# Reading the interface of a minibinder for a DUF2958 protein

The target is a DUF2958 domain-containing protein from Coriobacteriia.

Target sequence: MCSAEIGNQPLYSQDGKKAETVVYGHWFSCLNGWDFYATEYDEETGDMFGFVFGAVPEMGYFNLAELEEINRKYGMNFFERETYFTPKRAIEIPRIAEAFGYLWEK

Starting minibinder sequence: MLREVVREIAIEIMREYGVTDEEDIENFIQEVYIGARRKDDFRELYGTKKGKRMLANWIYYRFLQAVHEGKFKNNPEIKEKFLN

All structures here are computed models, and the binding outcomes drawn from them are predictions rather than measurements.

## Helix 4 and the binder's tail

Problem: Would Tyr61→Leu, in the binder's helix 4, hurt its grip on the target?

Solution: Yes, predicted binding is far weaker. The tyrosine rests against target Phe49, Met59 and Leu103, while the mutant cannot be placed reliably on the target. A smaller, branched side chain probably covers this hydrophobic patch poorly. The starting design remains the parent sequence, from which the next mutant is made.

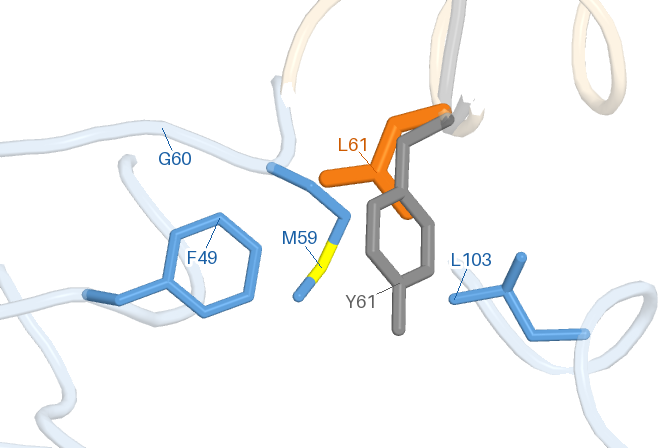
Tyr61→Leu laid onto the earlier pose, with the old side chain gray, the new one orange, and target Phe49, Met59, Gly60 and Leu103 blue. These views use one predicted model apiece and draw its polar contacts as dashes; the discussion ignores those that don't recur across predictions.

Problem: Would you expect Arg53→Lys, also in helix 4, to loosen the binder's hold?

Solution: No, the modelled hold is about the same. Both side chains lie against target Tyr12, and either long, positively charged residue seems to serve. Arg53 stays.

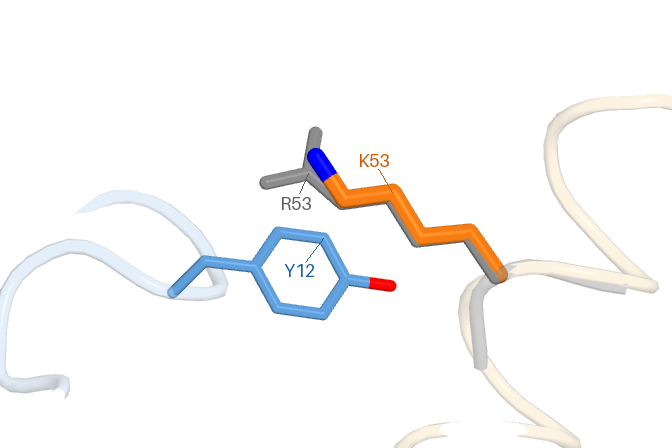
Arg53→Lys beside target Tyr12.

Problem: True or false: Asn57→Arg, in helix 4, would cost the binder some binding.

Solution: False; it is predicted to gain. Asparagine contacts target Tyr12 and hydrogen-bonds to target Tyr61. Arginine gives up that hydrogen bond but keeps the Tyr12 contact, reaches target Phe49 and forms salt bridges with target Asp15 and Glu40. Its long stem and charged tip appear to suit a site that mixes rings with acids. This mutant becomes the parent sequence.

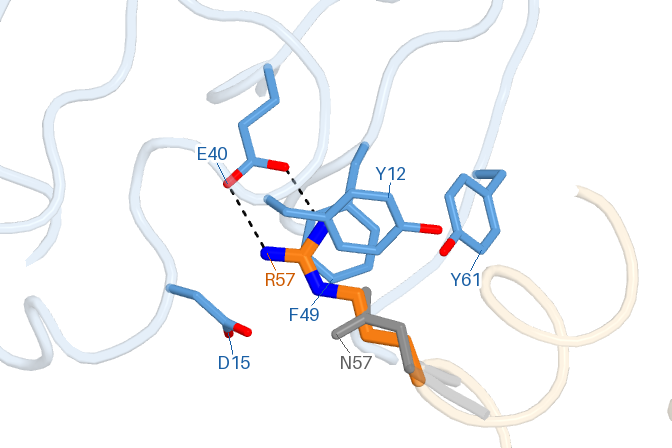
Asn57→Arg among target Tyr12, Asp15, Glu40, Phe49 and Tyr61.

Problem: Does Phe82→Ser, in the binder's helix 5, favour binding or disfavour it?

Solution: Neither, the prediction suggests. Neither residue makes lasting contact with the target. In the mutant, binder Ile78 meets target Tyr102 and binder Glu80 forms a salt bridge with target Lys18, without evident benefit. Phe82 stays.

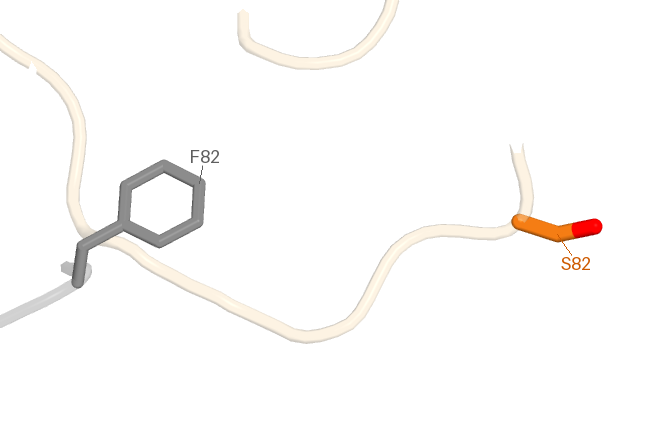
Phe82→Ser, with the old binder laid onto the new pose and no target residue near enough to draw.

Problem: Is Tyr61→Phe, in the binder's helix 4, a neutral change as far as binding goes?

Solution: Yes, it is computed to be about neutral. Phenylalanine keeps the contacts with target Phe49, Met59 and Leu103. Set beside the leucine result, this suggests that the ring matters and the hydroxyl is dispensable. The parent sequence keeps tyrosine.

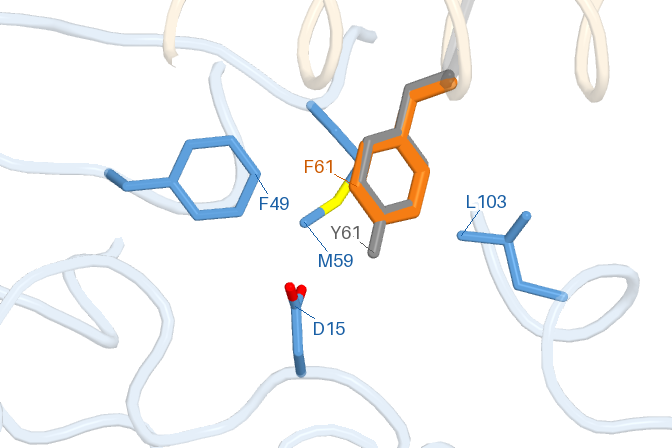
Tyr61→Phe with target Asp15, Phe49, Met59 and Leu103.

## Helix 3 and the length of helix 4

Problem: Would Asp41→Val, in helix 3, hurt the binder's grip?

Solution: No, it is predicted to improve it. The aspartate sits near two other negative charges, target Asp47 and Glu66. Valine only grazes Asp47, so the gain probably comes from relieving repulsion more than from new packing. The mutation joins Arg57 in the parent sequence.

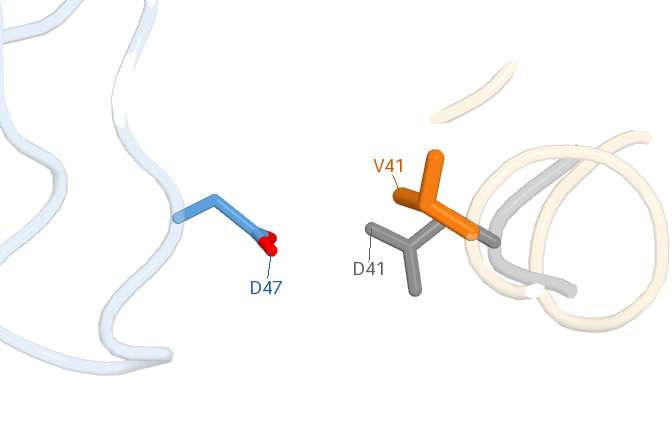
Asp41→Val beside target Asp47.

Problem: Would you expect Gln65→Met, in helix 4, to loosen the binder's hold?

Solution: No, the predicted hold hardly changes. Glutamine hydrogen-bonds to the backbone of target Pro57, whereas methionine just brushes target Pro57 and Tyr102. That bond seems to add little, perhaps because water can satisfy the same groups. Gln65 stays.

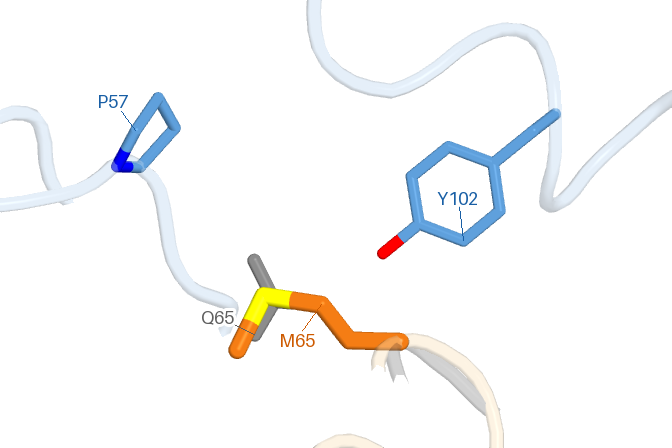
Gln65→Met near target Pro57 and Tyr102.

Problem: True or false: Lys50→Ala, in helix 4, would cost the binder some binding.

Solution: False; binding is retained in the model. The salt bridge to target Asp42 disappears, leaving alanine in faint contact with target Tyr12. A salt bridge can repay little more than the cost of drawing its charges away from water, which may be the case here. Lys50 stays.

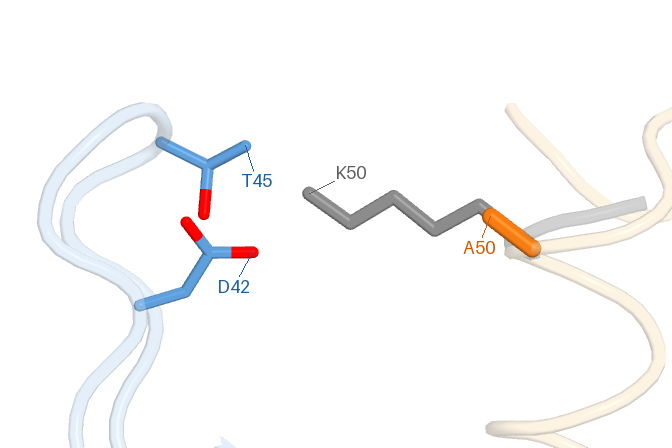
Lys50→Ala with target Asp42 and Thr45.

Problem: Does His68→Asn, further along the binder's helix 4, favour binding or disfavour it?

Solution: Neither, going by the prediction. Both residues lean on target Tyr102, so this contact does not appear to require a ring. His68 stays.

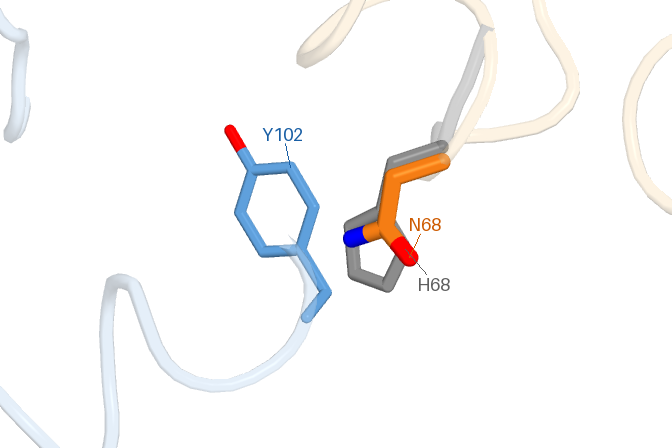
His68→Asn beside target Tyr102.

## The middle of helix 4

Problem: Is Tyr61→Gln, in the binder's helix 4, a neutral change?

Solution: No, it is predicted to be detrimental. Glutamine still touches target Met59 but loses target Phe49 and Leu103, and binder Arg57 loses its salt bridge to target Asp15. A polar amide seems a poor substitute for a broad aromatic face, and the effect may spread to the neighbouring helical turn. Tyrosine stays.

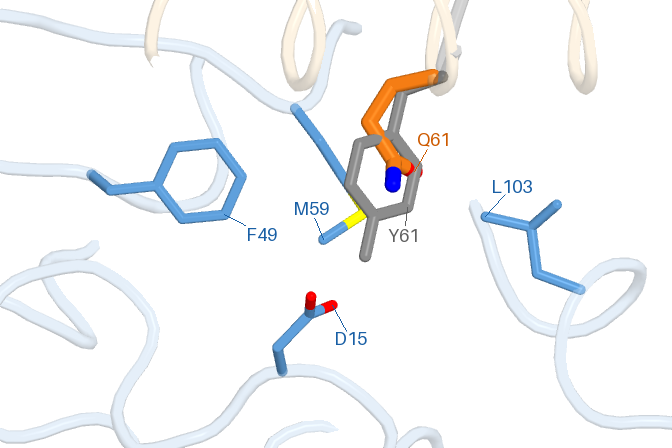
Tyr61→Gln with target Asp15, Phe49, Met59 and Leu103.

Problem: Would Arg57→Glu, one turn back, hurt the binder's grip?

Solution: Yes, it is expected to weaken binding greatly. Glutamate still lies against target Tyr12 and Phe49, but the salt bridges to target Asp15 and Glu40 are gone, and a negative charge now sits near Glu40. Since the packing partners remain, charge is the likely cause. New contacts from binder Lys50 to target Glu44 and from binder Trp58 to target Tyr61 do not compensate. Arg57 stays.

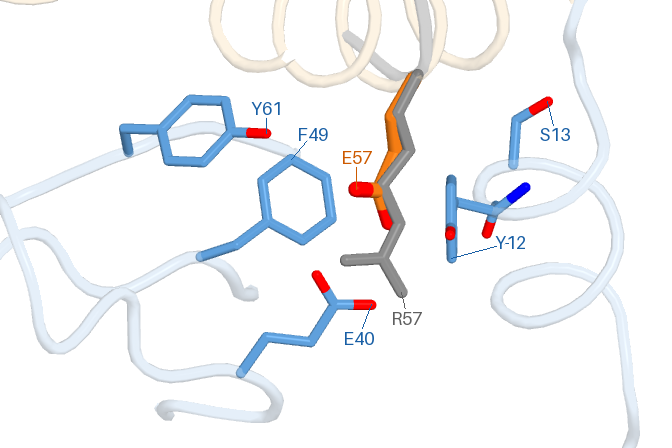
Arg57→Glu, with the old binder laid onto the new pose, among target Tyr12, Ser13, Glu40, Phe49 and Tyr61.

Problem: Would you expect Arg53→Trp, in the same helix, to loosen the binder's hold?

Solution: Yes, the modelled hold loosens. Tryptophan keeps the contact with target Tyr12 and even adds a backbone hydrogen bond to it, so the contacts do not explain the loss. Its bulk, or the missing positive charge near an acidic surface, may be responsible. Arg53 stays.

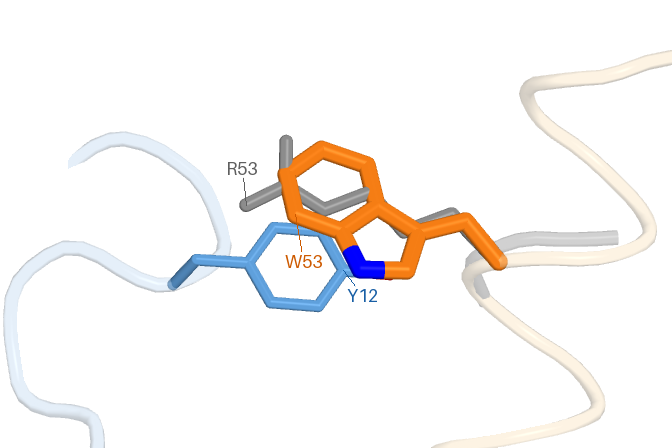
Arg53→Trp beside target Tyr12.

## The flanks of the interface

Problem: True or false: Asp40→Arg, in helix 3, would cost the binder some binding.

Solution: False; predicted binding improves. Aspartate sits close to the like charge of target Glu66, while arginine forms salt bridges with target Glu66 and Glu69. Binder Val41 also settles against target Asp47, and binder Lys50 pairs with target Glu44. Better charge matching is the likely reason. The mutation joins Val41 and Arg57 in the parent sequence.

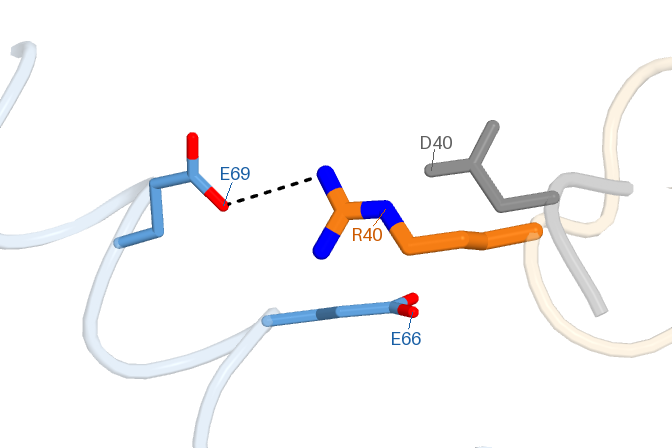
Asp40→Arg with target Glu66 and Glu69.

Problem: In this new parent sequence, does Arg53→Lys in helix 4 favour binding or disfavour it?

Solution: Again neither, as modelled. Contact with target Tyr12 persists. That lysine is tolerated where tryptophan is not suggests a preference for a flexible, positive side chain. Arg53 stays.

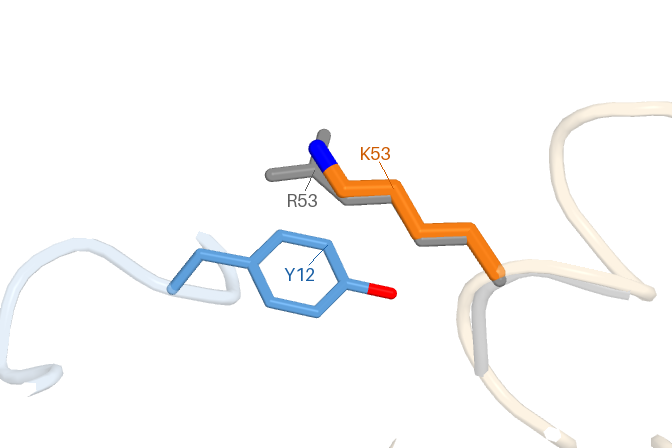
Arg53→Lys next to target Tyr12.

Problem: Is Arg40→Lys, in the binder's helix 3, a neutral change?

Solution: Yes, predicted binding is about the same. Lysine only skims target Glu66 and makes neither of arginine's salt bridges. The advantage over aspartate may therefore owe more to the change of charge than to those particular pairings. Arg40 stays.

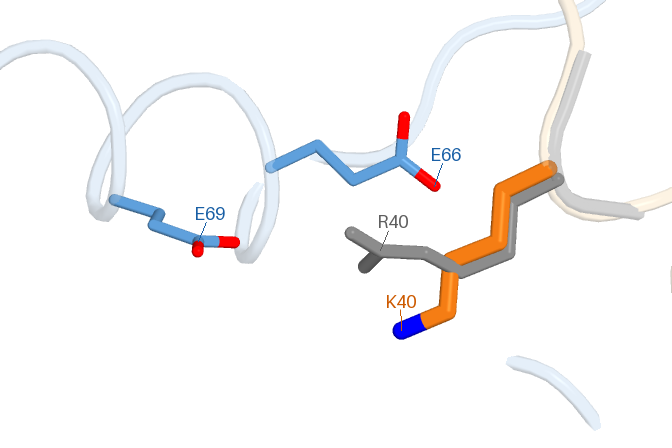
Arg40→Lys with target Glu66 and Glu69.

Problem: Would Leu64→Met, in helix 4, hurt the binder's grip?

Solution: No, binding is expected to hold steady. Both side chains nestle against target Leu103, which apparently accepts either hydrophobic partner. Leu64 stays.

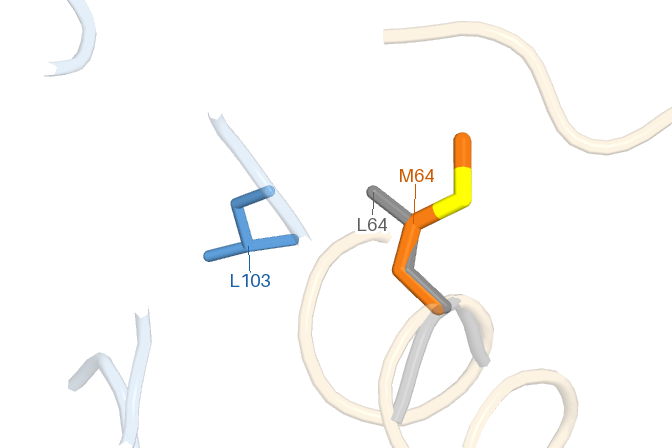
Leu64→Met beside target Leu103.

## The whole interface

The best design carries Asp40→Arg, Asp41→Val and Asn57→Arg, and is predicted to bind far better than the start.

Its sequence: MLREVVREIAIEIMREYGVTDEEDIENFIQEVYIGARRKRVFRELYGTKKGKRMLARWIYYRFLQAVHEGKFKNNPEIKEKFLN

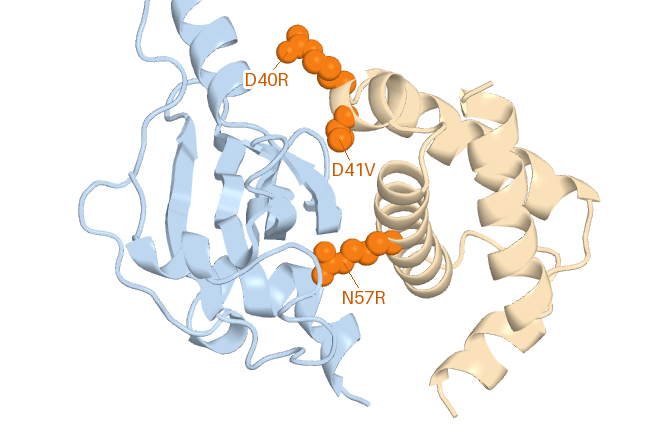
The final complex, with the target pale blue, the binder pale orange and the side chains that differ from the start as orange spheres.

The predictions favour a binder anchored by two positions in helix 4. Position 61 needs an aromatic ring, tyrosine or phenylalanine, over target Phe49, Met59 and Leu103. Position 57 does best with arginine, which reaches both the rings of target Tyr12 and Phe49 and the target acids Asp15 and Glu40.

Around these anchors, they favour arginine or lysine at binder positions 40 and 53, and an uncharged residue such as valine at 41. Binder positions 50, 64, 65, 68 and 82 each tolerate the one substitution tried. Binder Phe42 and Met54 contact target Tyr61, and binder Lys39 and Arg62 pair with target Glu58, though no mutant tests their worth.

The models argue against leucine or glutamine at binder position 61, tryptophan at 53, and acidic side chains at 40, 41 or 57, where they would face the target's own negative charges.